The starting design is a 66-residue minibinder against transcription factor Pcc1 from the Asgard group.

Target sequence: MAEQNHLITLNLTLKLPFKTPKLAETVNKATAPENIEAPSTITLSSQVVDKQLIITVKAENNIRDFITTLDDYLEKIDLSLKTVAVLE

Starting binder: VIVLDLTIINKETGIESTRRIILDNGEETVYESDEPDDDDDDLKKYREEIFRTVMEKLRELEKRFN

The two are predicted to dock like this:
Amino acid sequence: MAEQNHLITLNLTLKLPFKTPKLAETVNKATAPENIEAPSTITLSSQVVDKQLIITVKAENNIRDFITTLDDYLEKIDLSLKTVAVLE
Amino acid sequence: VIVLDLTIINKETGIESTRRIILDNGEETVYESDEPDDDDDDLKKYREEIFRTVMEKLRELEKRFN
């Protein structure tokens, strides 16, 4: 079974480039960690540095929750970008 | 350019493995750590599942940044 309570730490960092710092901040606000439904084993954080949105997803001992949360978070980022494109 | 770093630490052995993926205009470049292979086959399978999931989404996201 792919279920997992290995004694592991998973840490993912993703850097997404934007055309402007304002666009990065807009997407950051739309996908803020408090808007993401995540199990207590998952730590989500994000910050904007210049034109980059930098996100971090950390998990302790639960690989399935990590994958599920990551998939959901990336989906919300994609939706946020689609929404911004419509407003232009 | 999208940059992804994935780090997996086996808490029992202390072995850390890192994979960096750079996605630039549809071109994928993969960098992996030179650490000794952890012979945990389950972790290898999970690493590949995570990678597959992330890359599917990143390819979609890259279209948004053009």

The binder's first strand pairs with a target strand, making backbone hydrogen bonds to alternate target residues from Leu7 to Lys15. Its helix lies along the target helix, covering hydrophobic residues from Ile63 to Leu81 and forming salt bridges with target Arg64, Asp71, Glu75 and Asp78. All structures and binding outcomes here are computed predictions, and none comes from an experiment.

Each step is compared with the parent, the best design up to that point.

## Step 1: L4M, K11V, R64H

Together, L4M, K11V and R64H are predicted to be neutral. Binder Met4 covers target Leu12 and Leu14 as leucine does. Val11 keeps the backbone hydrogen bond to target Leu7 but gives up lysine's salt bridge to Glu60 and hydrogen bond to Asn61. Binder His64 reaches target Asp78 with a hydrogen bond in place of a salt bridge. Neither bridge appears essential, and the starting design remains the parent.

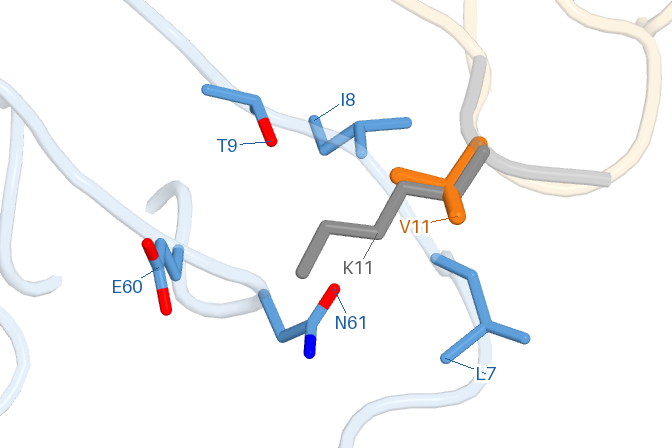
K11V near target Leu7, Glu60 and Asn61, with the old side chain gray, the new one orange and target residues blue. Here and below, any dashes link polar atoms that lie close in one sampled model; the text counts only contacts that most of the models share.

## Step 2: E12K, V54T

With E12K and V54T, the design ranks about level with the parent. Binder Lys12 only grazes target Leu7, where glutamate rests against it. Thr54, similar in size to valine but more polar, loosens the contact with target Leu70 and just brushes Leu12. Both lighter contacts seem tolerated, but neither substitution is kept.

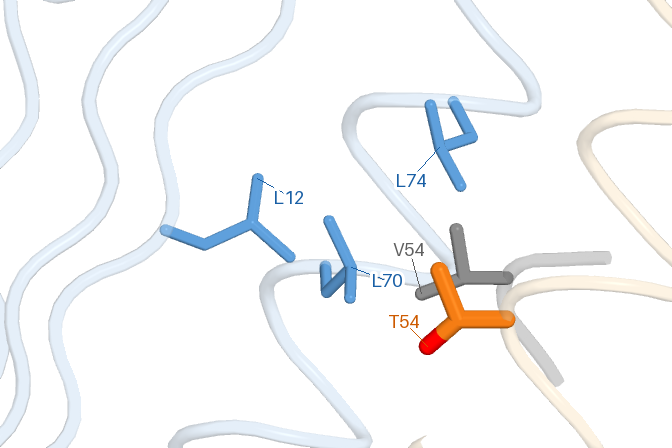
V54T beside target Leu12, Leu70 and Leu74.

## Step 3: V3W, D40Q, V54I

V3W, D40Q and V54I are expected to leave affinity much as it is. Binder Trp3 adds side-chain contact with target Lys15, Gln40 loses a faint contact with target His6, and Ile54 stays against target Leu70. Nearby, binder Tyr46 takes over from Leu43 against target Ile8 and hydrogen bonds to His6. The extra bulk brings no evident net gain, so the parent stands.

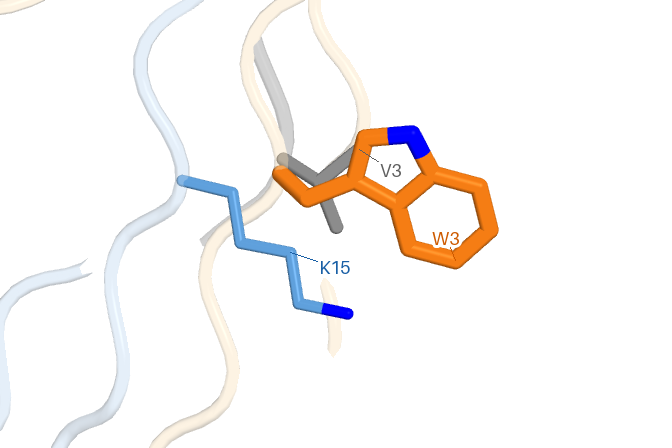
V3W next to target Lys15.

## Step 4: V3I, I50V

The pair V3I and I50V is predicted to be neutral. Binder position 3 holds target Lys15 through its backbone, which isoleucine does as readily as valine. The shorter Val50 no longer reaches target Leu10 but still meets Phe66 and Ile67, which may be enough. The parent is unchanged.

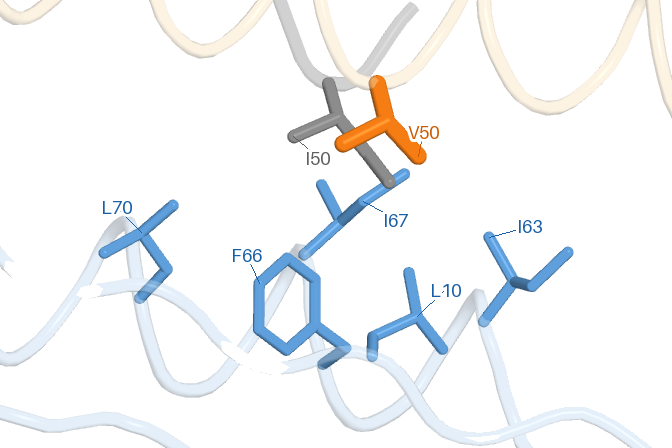
I50V among target Leu10, Phe66 and Ile67.

## Step 5: E49L, F65L

The design carrying E49L and F65L is predicted to bind more tightly. Binder Leu49 gives up glutamate's salt bridge with target Arg64 and stays against Ile67. Leu65 keeps the contacts with target Leu16, Phe18 and Leu81 but leaves Pro17, and binder Leu43 parts from target Ile8.

Since contacts are only lost, they do not explain the gain. Leucine may be a better neighbour for target Ile67 than a charged side chain, or may fit position 65 more easily than a rigid ring. Both substitutions enter the new parent.

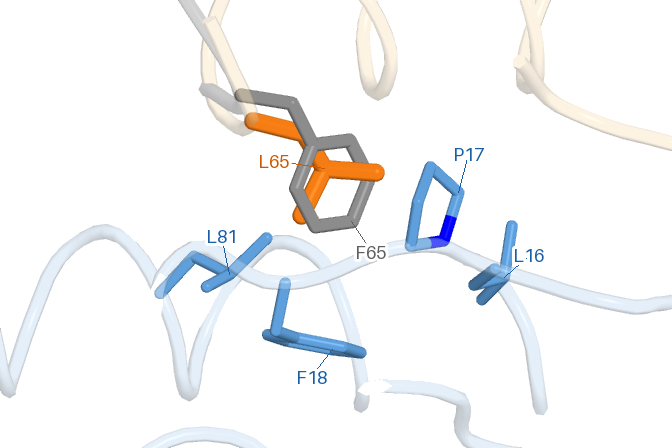
F65L with target Leu16, Pro17, Phe18 and Leu81.

## Step 6: D42I, E60K, L61I

D42I, E60K and L61I are expected to enhance affinity. Binder Ile42 settles against target His6, which aspartate hardly reaches. Lys60 forms a salt bridge with target Asp78, where glutamate has no lasting contact. Ile61 retains target Ile77 and Asp78 and adds Leu74. Binder Val54 also gains target Leu74, and Leu65 reaches target Pro17.

A positive charge near an acidic stretch and fuller hydrophobic coverage are both plausible causes, though their shares cannot be separated. All three are carried forward.

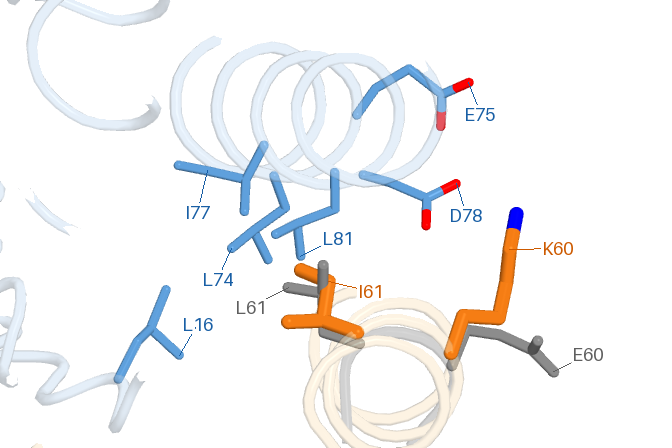
L61I and E60K facing target Leu74, Ile77 and Asp78.

## Step 7: I61N, R64I

Introducing I61N and R64I is predicted to be deleterious. Binder Asn61 hydrogen bonds to target Asp78 and touches Leu81, but abandons Leu74 and Ile77. Ile64 keeps only target Leu81, losing Lys82 and the salt bridge to Asp78. The pair probably mismatches this surface, with an amide by a hydrophobic patch and a hydrocarbon by an acid. The step 6 design remains the parent.

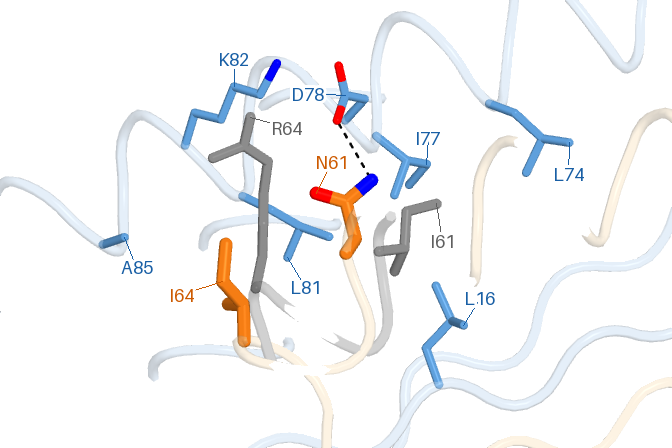
I61N and R64I along target Leu74, Ile77, Asp78 and Leu81.

## Step 8: L4H, L6F, I50F

With L4H, L6F and I50F, the design is predicted to bind far more weakly. Binder His4 still lies against target Leu12 and Leu14. Phe6 extends from target Leu12 to Leu10 and Phe66, while Phe50 trades target Ile63 for Leu12 and Leu70. Binder Val54 loses target Leu74.

Wider contact need not mean a better fit. The new phenyl rings may crowd the same part of the core, and burying a polar histidine among leucines may also be costly. None is kept.

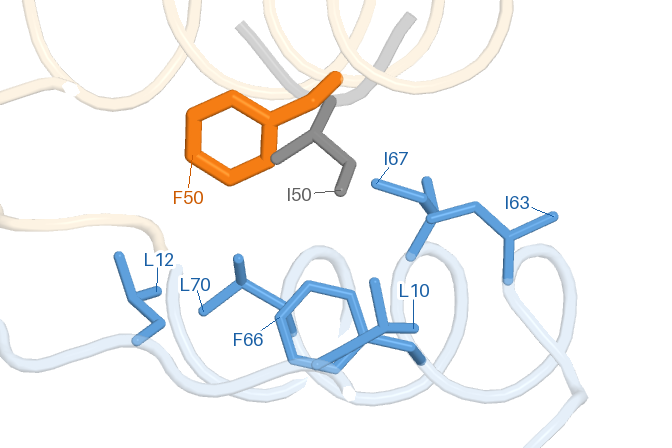
I50F surrounded by target Leu12, Phe66, Ile67 and Leu70.

## Step 9: D5N, Y46N

The D5N and Y46N variant ranks lower. Binder Asn5 preserves the backbone hydrogen bond to target Thr13. Tyr46 spans target His6, Ile8 and Ile63, whereas the small, polar Asn46 reaches only Ile63. Losing the ring's coverage is a likely cause, although D5N may contribute and binder Val54 again loses target Leu74. The parent is retained.

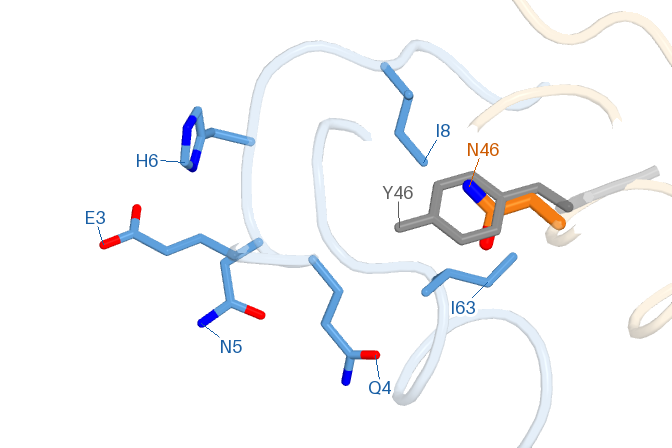
Y46N near target His6, Ile8 and Ile63.

## Step 10: V3I, I50V

On the current parent, V3I and I50V again rank about the same. Binder Ile3 maintains the backbone pairing with target Lys15, and Val50 lets go of target Ile63 while holding Phe66 and Ile67. Position 50 seems to tolerate a slightly smaller aliphatic side chain in both backgrounds. The pair is not adopted.

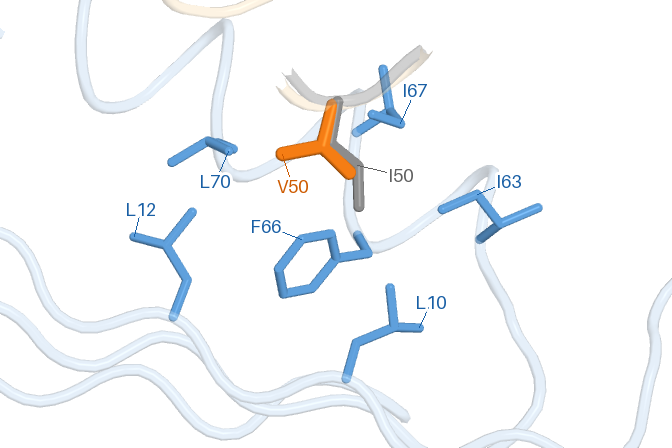
I50V beside target Ile63, Phe66 and Ile67.

## Step 11: I2L, K11Q, Y46H

Little change in affinity is expected from I2L, K11Q and Y46H. Binder Leu2 touches target Leu14 as well as Leu16. Gln11 exchanges the polar links to target Glu60 and Asn61 for a hydrogen bond to Thr9. His46 loses target His6 but keeps Ile8 and Ile63, suggesting that a ring stands in for tyrosine better than asparagine does. Gains and losses could also be cancelling. The parent stays.

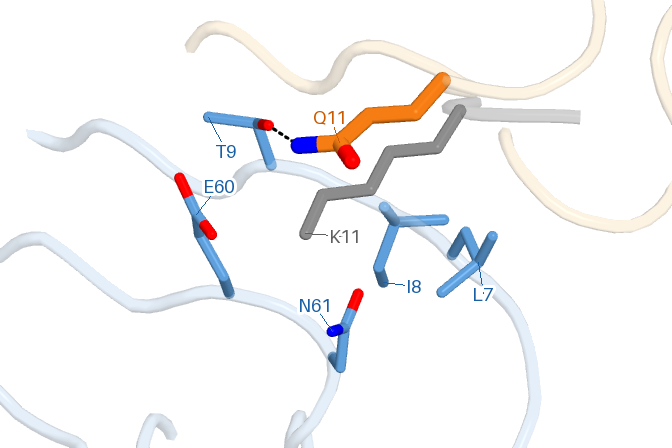
K11Q with target Leu7, Thr9, Glu60 and Asn61.

## Step 12: L58R, K60L

L58R and K60L are expected to reduce affinity sharply. Binder Leu58 sits between target Leu14 and Leu74, but Arg58 leaves both for Leu16. Leu60 cannot form the salt bridge and only skims target Asp78.

The binder also shifts, and its strand slips register: Val3 now pairs with target Thr13, and Val1 takes over target Lys15. A charge forced into a hydrophobic site plausibly drives this, with the lost bridge perhaps adding to the cost. Both substitutions are discarded.

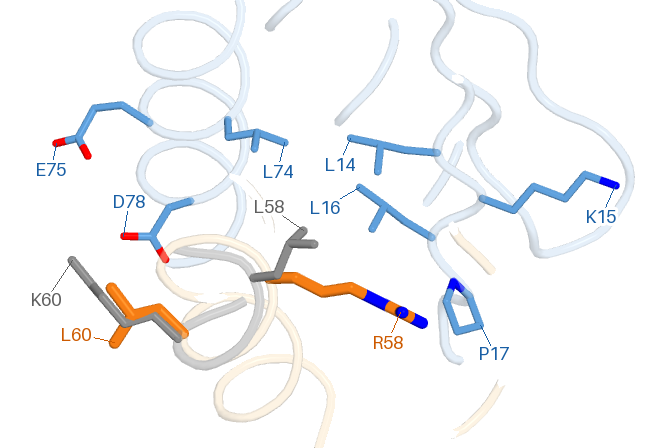
L58R and K60L near target Leu14, Leu16, Leu74 and Asp78.

## Step 13: V1I, D5S

V1I with D5S is predicted to be deleterious. Binder Ile1, like valine, makes only glancing contact with target Lys15 and Pro17, and Ser5 keeps the backbone bond to target Thr13. The contacts offer no explanation. Both variants that replace binder Asp5 rank lower, which hints at a role for it without isolating one. The parent is unchanged.

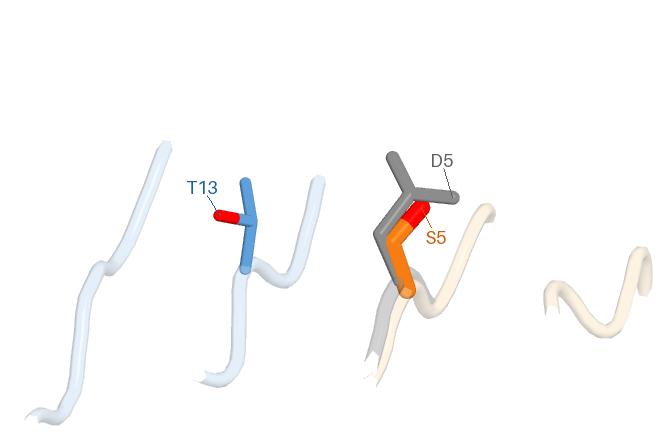
D5S opposite target Thr13.

## Step 14: V1M, I2L

V1M with I2L is predicted to be beneficial. Binder Met1 remains at the fringe of target Lys15 and Pro17. Leu2 keeps target Leu16 and picks up Leu14, which binder Leu4 releases. Leucine's shape may suit this end of the strand, but I2L also belongs to the neutral set in step 11, so it cannot take sole credit. This design becomes the parent.

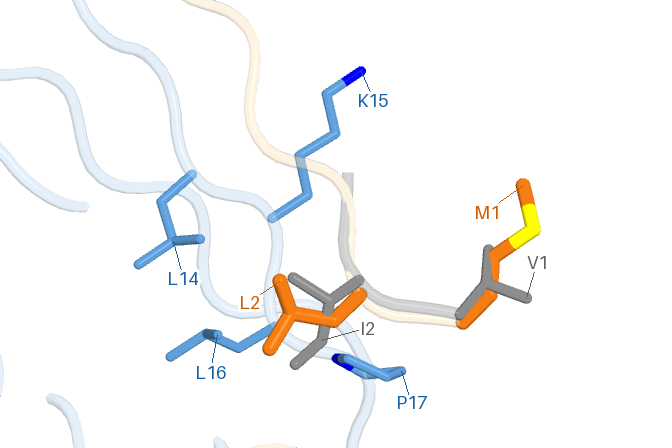
I2L and V1M alongside target Leu14, Lys15, Leu16 and Pro17.

## Step 15: K11L, I61V, R64Y

The combination of K11L, I61V and R64Y ranks lower. Binder Leu11 keeps its backbone bond but loses target Glu60 and Asn61, a loss tolerated in earlier steps. Val61 falls short of target Leu74 and Ile77, and Tyr64 trades the bridge to target Asp78 for contact with Ala85. Binder Leu58 and Leu65 also lose target Leu74 and Leu81, respectively. These helix losses probably outweigh gains such as a backbone bond from binder Asn66 to target Pro17. The parent stands.

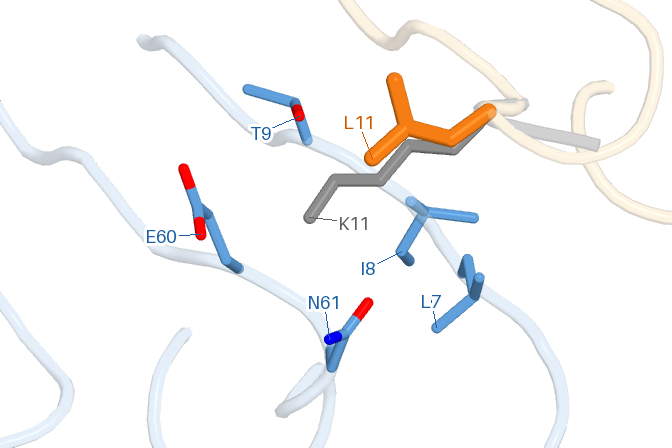
K11L beside target Leu7, Ile8, Glu60 and Asn61.

## Step 16: V3W, R64W

The design with V3W and R64W is predicted to bind more weakly. Binder Trp3 simply maintains the backbone bond to target Lys15. Trp64 lies across target Leu81, Lys82 and Ala85 but no longer engages Asp78. Because V3W appears in a neutral set in step 3, R64W is the likelier cause. Neither is carried forward.

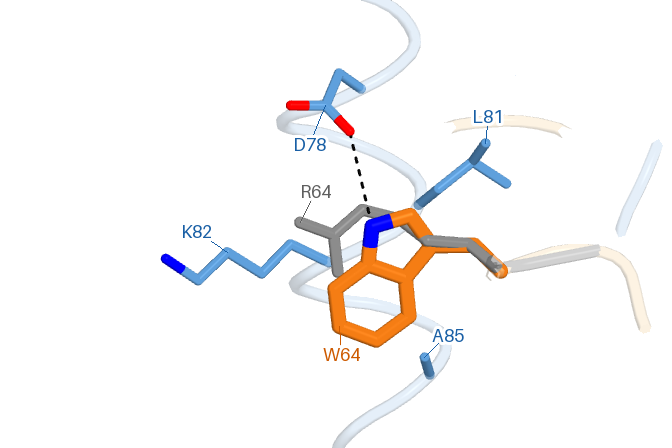
R64W with target Asp78, Leu81, Lys82 and Ala85.

## The final design

The best design comes from step 14 and carries V1M, I2L, D42I, E49L, E60K, L61I and F65L. It ranks far higher than the start, and its interface is predicted with confidence.

Final binder: MLVLDLTIINKETGIESTRRIILDNGEETVYESDEPDDDDDILKKYRELIFRTVMEKLRKIEKRLN

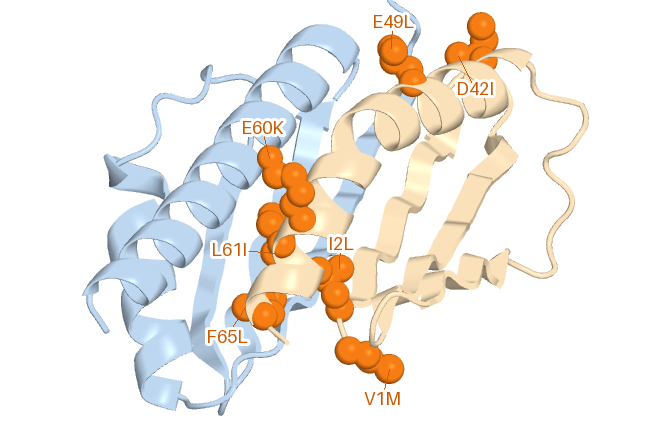
The final complex, with the target pale blue, the binder pale orange and side chains that differ from the start as orange spheres.

## What the target wants

The predictions favor a binder strand whose backbone at positions 3, 5, 7, 9 and 11 pairs in register with the target. Side chains can vary at 3 and 11, while aspartate is the safer choice at 5.

For the core, they favor aliphatic side chains: leucine at binder positions 2, 4, 6, 49, 58 and 65, isoleucine at 8 and 61, and isoleucine or valine at 50 and 54. Binder Ile42 and a ring at 46 cover the patch formed by target His6, Ile8 and Ile63. Along the acidic edge, the favored binder residues are Lys57, Lys60 and Arg64, facing target Asp71 and Asp78. Among the replacements at 64, only histidine keeps a polar bond to that Asp78, and only its variant holds its rank.

Since every substitution comes with others, the cautions are inferences. The predictions disfavor polar or charged residues at binder positions 4, 58 and 61, phenyl rings at both 6 and 50, a much smaller side chain at 46, a shorter one at 61, and hydrophobic replacements at 60 or 64 that give up target Asp78.